A binder for this site faces a mixed chemical problem: the surface sets arginines and lysines beside nonpolar side chains, and one face of a small helical protein has to accommodate both. The target is the large ribosomal subunit protein eL18 from Candidatus Lokiarchaeota, or possibly one domain of it. All structures here are computed, and every effect on binding is judged from those models rather than measured.

Target sequence: MTHPTGPSNVYIRKLARTLWKTKRPIWRDVSKRLMAPQKNRVEVNLAKLERLTQQGETIVVPGKILANGTLEKSLTIACKAISKSAREKIAASKSKLITIEELLEKNPTGTGVRIII

Starting binder: HHRQQLKEEIEEIEDNIAEVEFLIYAKTQKLKEASGEEREEIKEELEELKQLRKEYKQMLRELKAKLSQ

Structure prediction before any mutation:
């Protein structure tokens, strides 16, 4: 069986290149983590987001957000992927969920953005 | 080794599905605010993403069937 690659890999590769070309340390760090091998992929539960953040922060998870725990803070959250349960919990919360592409468009310099892993 | 390889391929496809499903969700939300040409572009992207999701789900079914043999 050939390696299962498709347009989603193209989307992620294009995003990683765009992030790298910004030359900003935060976006270059995100770029590298998006392309990480399967065993090094970032997965973060809501409980960890709640524990590690402050009210009103903008954060980026360069991986998948999972549903364990609760999120009561008001955050702007960007991620690579998210479980359906986690997405539903965030939709019912005070937080806003966007893509990494959207965050990059709104904040190309990455000022004030924290990486959560 | 063969079963280990199938399990790794299944995990990779499941991750790809999660990425595509998030993109579909995000673009669906953006469509609610879009108009004109932007709206039509988002609709085309959504059609492509939904087709990709369908293809990944079929691949996943095939891989899982091989694992059960």

Each variant carries substitutions in the binder and is compared with the baseline, the best design up to that point.

## Variant 1: position 9

We begin with p.Glu9Asp, on the binder's first helix, where the glutamate only grazes target Met1. Seemingly, the variant's predicted affinity is about the same as the baseline's. The shorter aspartate rests against target Pro4 instead, probably exchanging one peripheral contact for another. We keep Glu9.

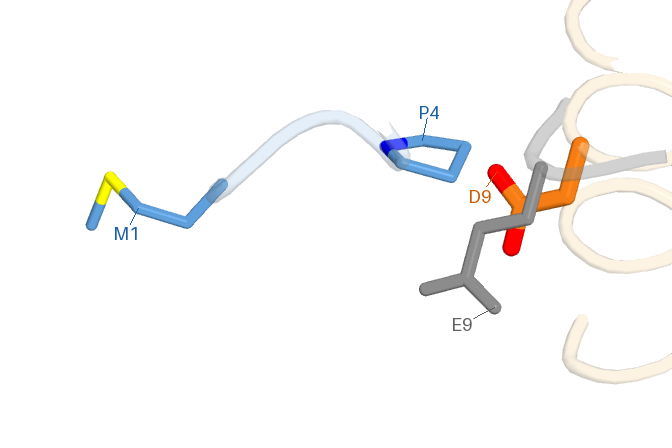
Close-up of p.Glu9Asp with target Met1 and Pro4; in the close-ups the old side chain is gray, the new one orange and target residues blue. Each close-up shows one of several predicted models, with close polar atoms joined by dashes; a bond that most other predictions lack is treated as absent in the text.

## Variant 2: positions 8 and 25

Both substitutions in p.Glu8Asp/p.Tyr25Trp lie on the first helix. Glu8 brushes target Gln38, and Tyr25 lies against target Arg87. With the pair in place, the target is predicted to be engaged better than by the baseline.

Asp8 makes a hydrogen bond involving the backbone with target Gln38, while Trp25 retains Arg87 and also reaches target Leu97. An indole is broad enough to cover both an arginine and a neighbouring leucine, but either substitution could be responsible. Both enter the baseline.

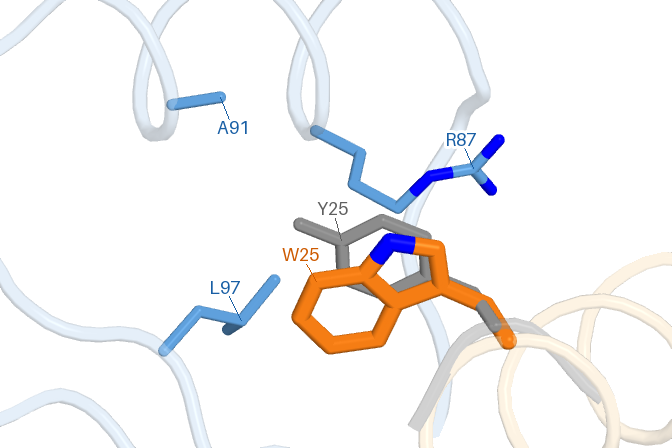
Close-up of p.Tyr25Trp with target Arg87, Ala91 and Leu97.

## Variant 3: position 22

The substitution p.Phe22Tyr adds a hydroxyl to a first-helix ring that nestles among target Cys79, Lys80, Ile82, Leu97 and Thr99. The computed outcome for engagement of the target is a large loss.

The complex can no longer be modelled reliably, so we have no new contacts to inspect. Plausibly, this largely nonpolar pocket lacks room for the hydroxyl, or strips it of water without supplying a hydrogen-bond partner. Phe22 stays.

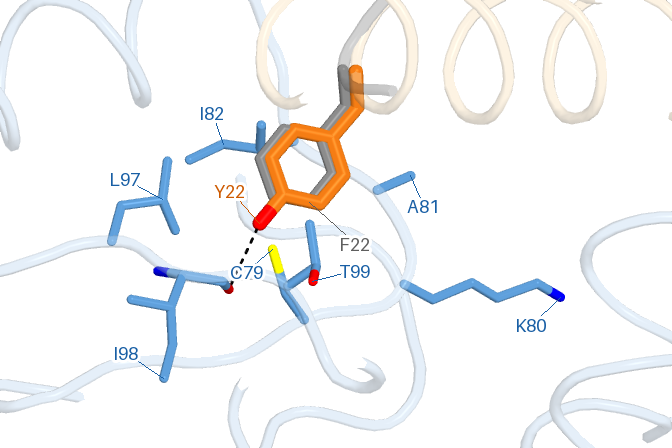
Close-up of p.Phe22Tyr with the target residues around it, including Cys79, Ile82, Leu97 and Thr99.

## Variant 4: position 8

Next, p.Asp8Lys reverses the charge of the residue that has the backbone hydrogen bond with target Gln38. In summary, the prediction is a setback. Lys8 loses that bond and only skims Gln38. The missing bond may explain the result, as may adding a positive charge near a basic surface. We keep Asp8.

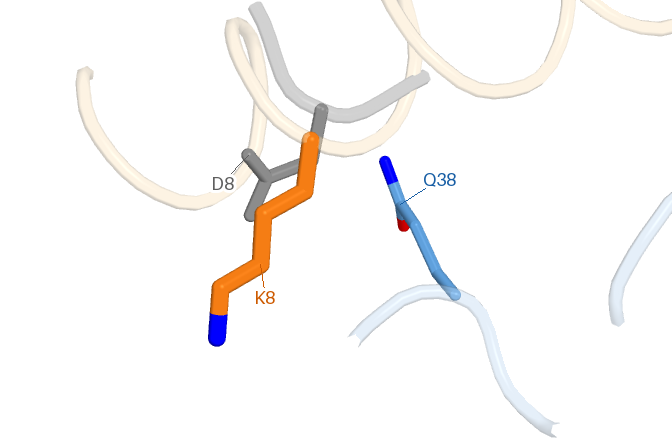
Close-up of p.Asp8Lys with target Gln38.

## Variant 5: position 45

On the second helix, p.Glu45Tyr replaces a glutamate in marginal contact with target Tyr11. Its modelled effect on binding is a probable impairment. The new ring does settle against Tyr11, so the contacts do not explain the loss. Added contact need not mean a better design, and Glu45 stays.

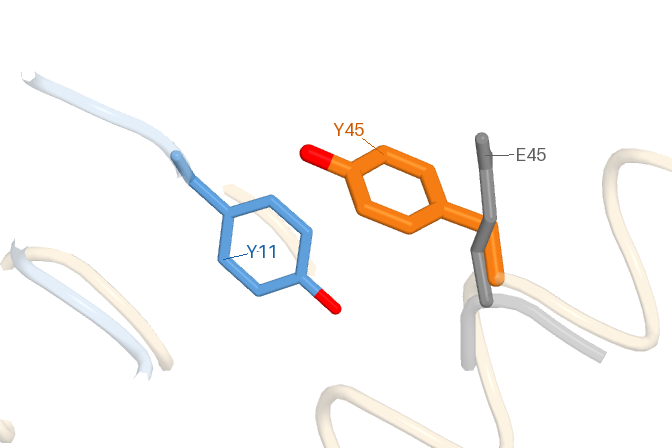
Close-up of p.Glu45Tyr with target Tyr11.

## Variant 6: position 22

With p.Phe22Leu, an aliphatic side chain replaces the ring held by target Cys79, Lys80, Ile82, Leu97 and Thr99. Seemingly, computed affinity matches that of the baseline.

Leu22 keeps Cys79, Ile82 and Leu97 but lets go of Lys80 and Thr99. Elsewhere, binder Tyr56 gains contact with target Ser8, and binder Glu11 loses its hydrogen bond to target Gln38. Taken with the tyrosine result, this suggests that the pocket needs a nonpolar occupant, though not necessarily an aromatic one. The baseline retains Phe22.

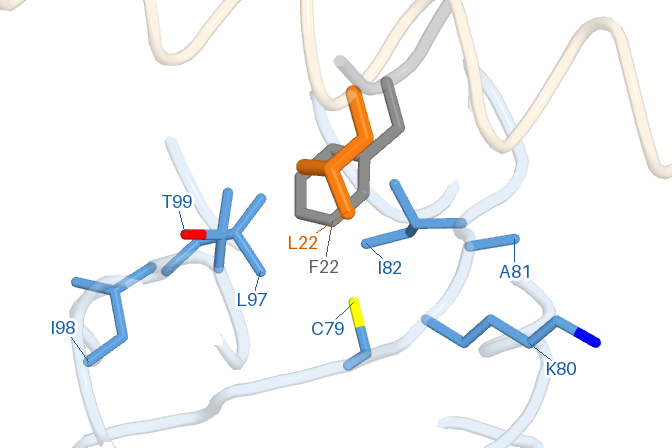
Close-up of p.Phe22Leu with nearby target residues, including Cys79, Lys80, Ile82, Leu97 and Thr99.

## Variant 7: position 15

The substitution p.Asp15Glu lengthens a first-helix acid by a methylene. Asp15 forms salt bridges with target Arg41 and Lys64, and sits near the like charge of target Glu43. With glutamate in place, the target is expected to be engaged better than by the baseline.

Glu15 keeps the Arg41 bridge, loses the one to Lys64 and remains near Glu43, so the contacts offer no evident reason for the gain. Glutamate's greater helix propensity or longer reach may contribute. Glu15 is carried forward.

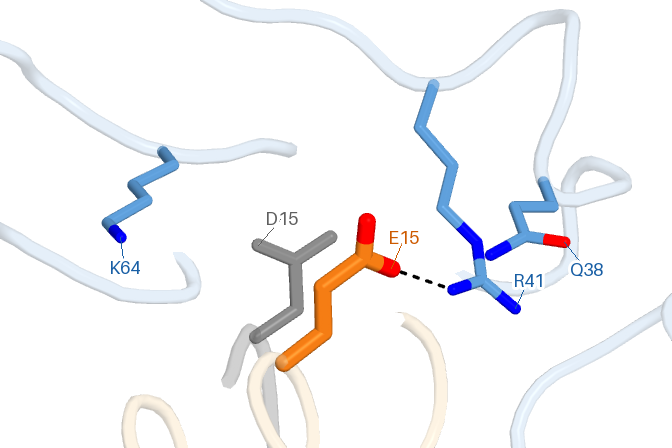
Close-up of p.Asp15Glu with target Gln38, Arg41 and Lys64.

## Variant 8: positions 15 and 16

Now consider p.Glu15Lys/p.Asn16Gln. Glu15 pairs with target Arg41, near target Glu43, and its neighbour Asn16 lightly contacts target Ser8 and Asn9. The predicted outcome for engagement is a large loss.

Lys15 lies against Arg41, positive charge beside positive charge. Gln16 retains only a faint contact with Asn9, and binder Asp8 loses its backbone hydrogen bond with target Gln38. Repulsion is the likeliest cause, although the two substitutions are not tested separately. Neither is kept.

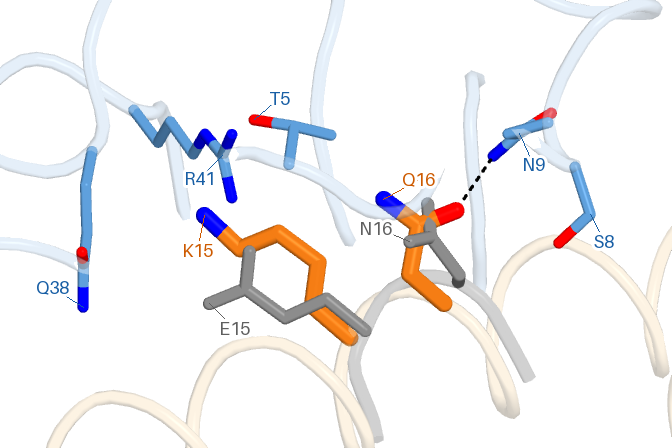
Close-up of p.Glu15Lys/p.Asn16Gln with target Thr5, Ser8, Asn9, Gln38 and Arg41.

## Variant 9: position 19

In p.Glu19Ile, a branched hydrocarbon replaces a first-helix glutamate that lies along target Lys80 and forms a salt bridge with it. The modelled result, in summary, is an improvement.

Ile19 still contacts Lys80 and adds target Asn9 and Ile12, while binder Glu11 loses its hydrogen bond to target Gln38. Covering Ile12 and the hydrocarbon stem of the lysine probably repays more than an exposed salt bridge does. Note too that in this design binder Glu15 pairs with Lys80, which may offset the lost bridge. Ile19 joins the baseline.

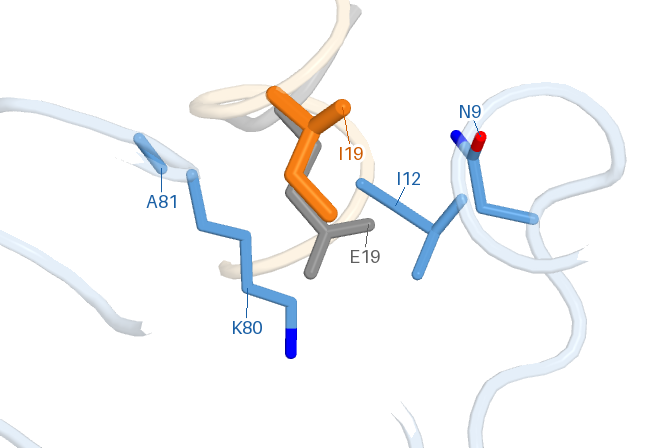
Close-up of p.Glu19Ile with target Asn9, Ile12, Lys80 and Ala81.

## Variant 10: position 13

The substitution p.Ile13Val trims a first-helix residue that has no consistent contact with the target. The prediction is a probable wash. Val13 is likewise outside the interface, and a new salt bridge between binder Lys30 and target Glu102 brings no evident benefit. We keep Ile13.

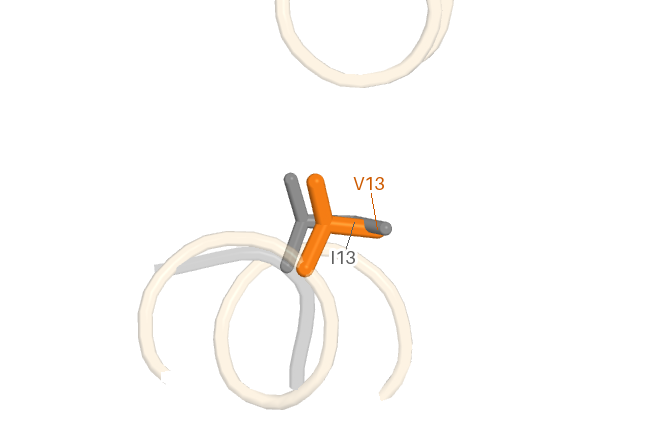
Close-up of p.Ile13Val, with no target residue near enough to draw.

## Variant 11: position 18

With p.Ala18Ser, a hydroxyl is added to a first-helix residue that grazes target Lys64 and Ala81. Seemingly, predicted affinity is unchanged from the baseline. Ser18 hydrogen-bonds to Lys64, but such a bond may merely replace those both groups make with water. Ala18 stays.

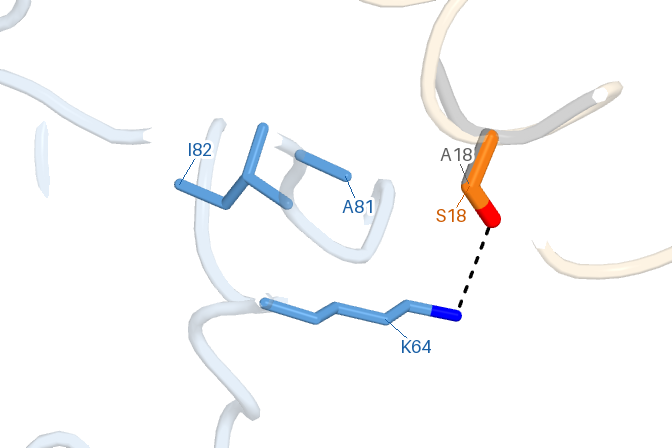
Close-up of p.Ala18Ser with target Lys64, Ala81 and Ile82.

## Variant 12: positions 15 and 18

The pair p.Glu15Ser/p.Ala18Ser alters both the glutamate bridging target Arg41 and Lys80 and the alanine beside target Lys64 and Ala81. With these in place, the target is engaged in the models about as well as by the baseline.

Ser15 gives up the salt bridges and only brushes Arg41, while Ser18 again bonds to Lys64. Since Ser18 alone is neutral, the bridges appear dispensable, at least with Ile19 present. The baseline stands.

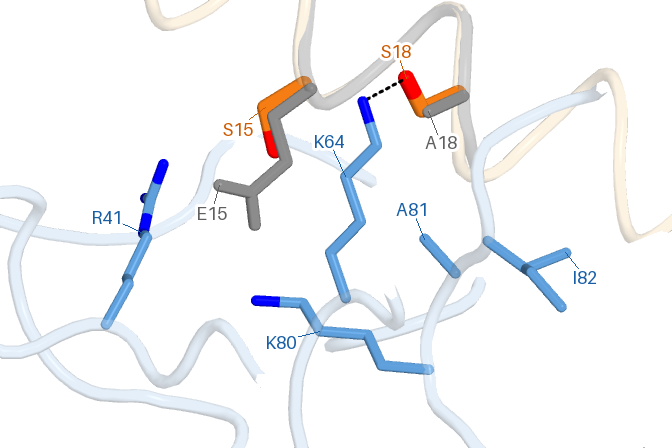
Close-up of p.Glu15Ser/p.Ala18Ser with target Arg41, Lys64, Lys80, Ala81 and Ile82.

## Variant 13: positions 18 and 47

In p.Ala18Ser/p.Glu47Lys, Ala18 starts in light contact with target Lys64 and Ala81, while Glu47, on the second helix, has no regular partner on the target. The computed outcome for engagement is essentially no change. Ser18 bonds to Lys64, and Lys47 stays clear of the target, which presumably makes this charge reversal tolerable. Neither is adopted.

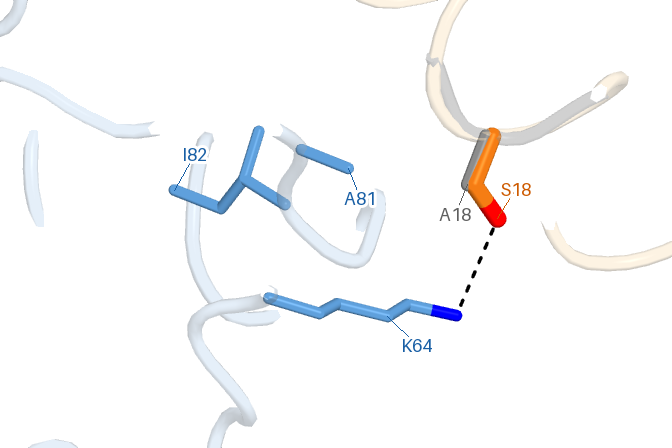
Close-up of p.Ala18Ser with target Lys64, Ala81 and Ile82.

## Variant 14: position 29

The substitution p.Gln29Glu puts an acid at a first-helix position lacking any lasting target contact. In summary, the change is predicted to be neutral. Glu29 finds no partner either, so extra negative charge alone seems to offer little here. Gln29 remains.

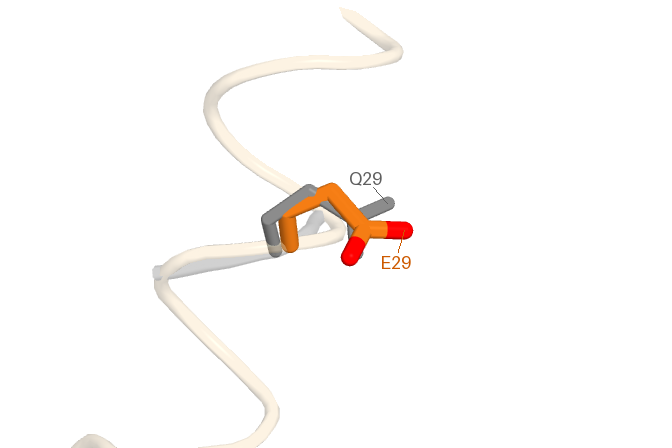
Close-up of p.Gln29Glu, with no target residue within drawing range.

## Variant 15: position 11

With p.Glu11Gln, an amide replaces the first-helix acid resting against target Gln38. For modelled binding, this is a probable wash. Gln11 makes the same contact, suggesting that shape matters more than charge at this position. We keep Glu11.

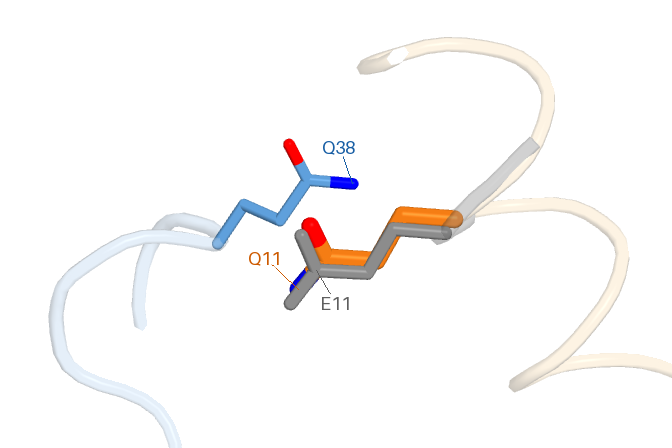
Close-up of p.Glu11Gln with target Gln38.

## Variant 16: positions 15 and 42

In p.Glu15Ser/p.Ile42Leu, Glu15 starts out paired with target Arg41 and Lys80, and Ile42, on the second helix, is outside the interface. Seemingly, expected affinity is level with the baseline's. Ser15 just reaches Arg41, and Leu42 makes no persistent target contact. This again suggests that the salt bridges at position 15 can be spared. Neither substitution is kept.

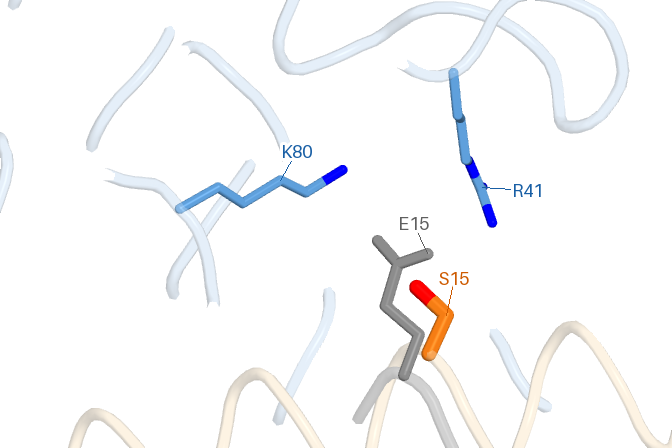
Close-up of p.Glu15Ser with target Arg41 and Lys80.

## What the target wants

The best design is variant 9, which carries p.Glu8Asp/p.Asp15Glu/p.Glu19Ile/p.Tyr25Trp relative to the start. It is predicted to bind far better than the starting binder, and its interface is modelled with confidence.

Final binder: HHRQQLKDEIEEIEENIAIVEFLIWAKTQKLKEASGEEREEIKEELEELKQLRKEYKQMLRELKAKLSQ

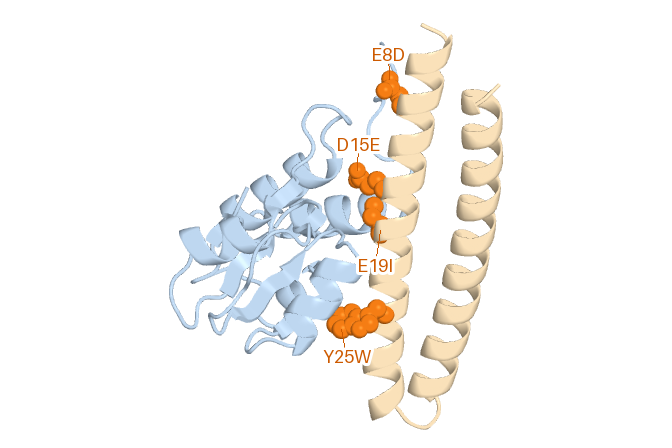
The final complex, with the target pale blue, the binder pale orange and side chains that differ from the start as orange spheres.

The predictions favor a nonpolar stripe along the binder's first helix. Position 22 takes phenylalanine or leucine in the pocket formed around target Cys79, Ile82 and Leu97. Position 19 prefers isoleucine to glutamate against target Ile12 and Lys80. Trp25 covers target Arg87 and Leu97, though its benefit is seen only together with Asp8. Binder Leu23, Leu49 and Leu52, all untested, contact target Tyr11.

At the polar end, the models favor aspartate over lysine at binder position 8, beside target Gln38. They prefer glutamate to aspartate at position 15, facing target Arg41, although serine also appears to serve once Ile19 is present. Binder Glu12 also pairs with Arg41, and Asn16 hydrogen-bonds to target Ser8, but neither is tested alone.

The predictions argue against tyrosine at binder position 22 above all, and also against tyrosine at 45, lysine at 8 and probably lysine at 15. They give no appreciable reward for the added hydrogen bond at position 18 or for the substitutions tried outside the interface.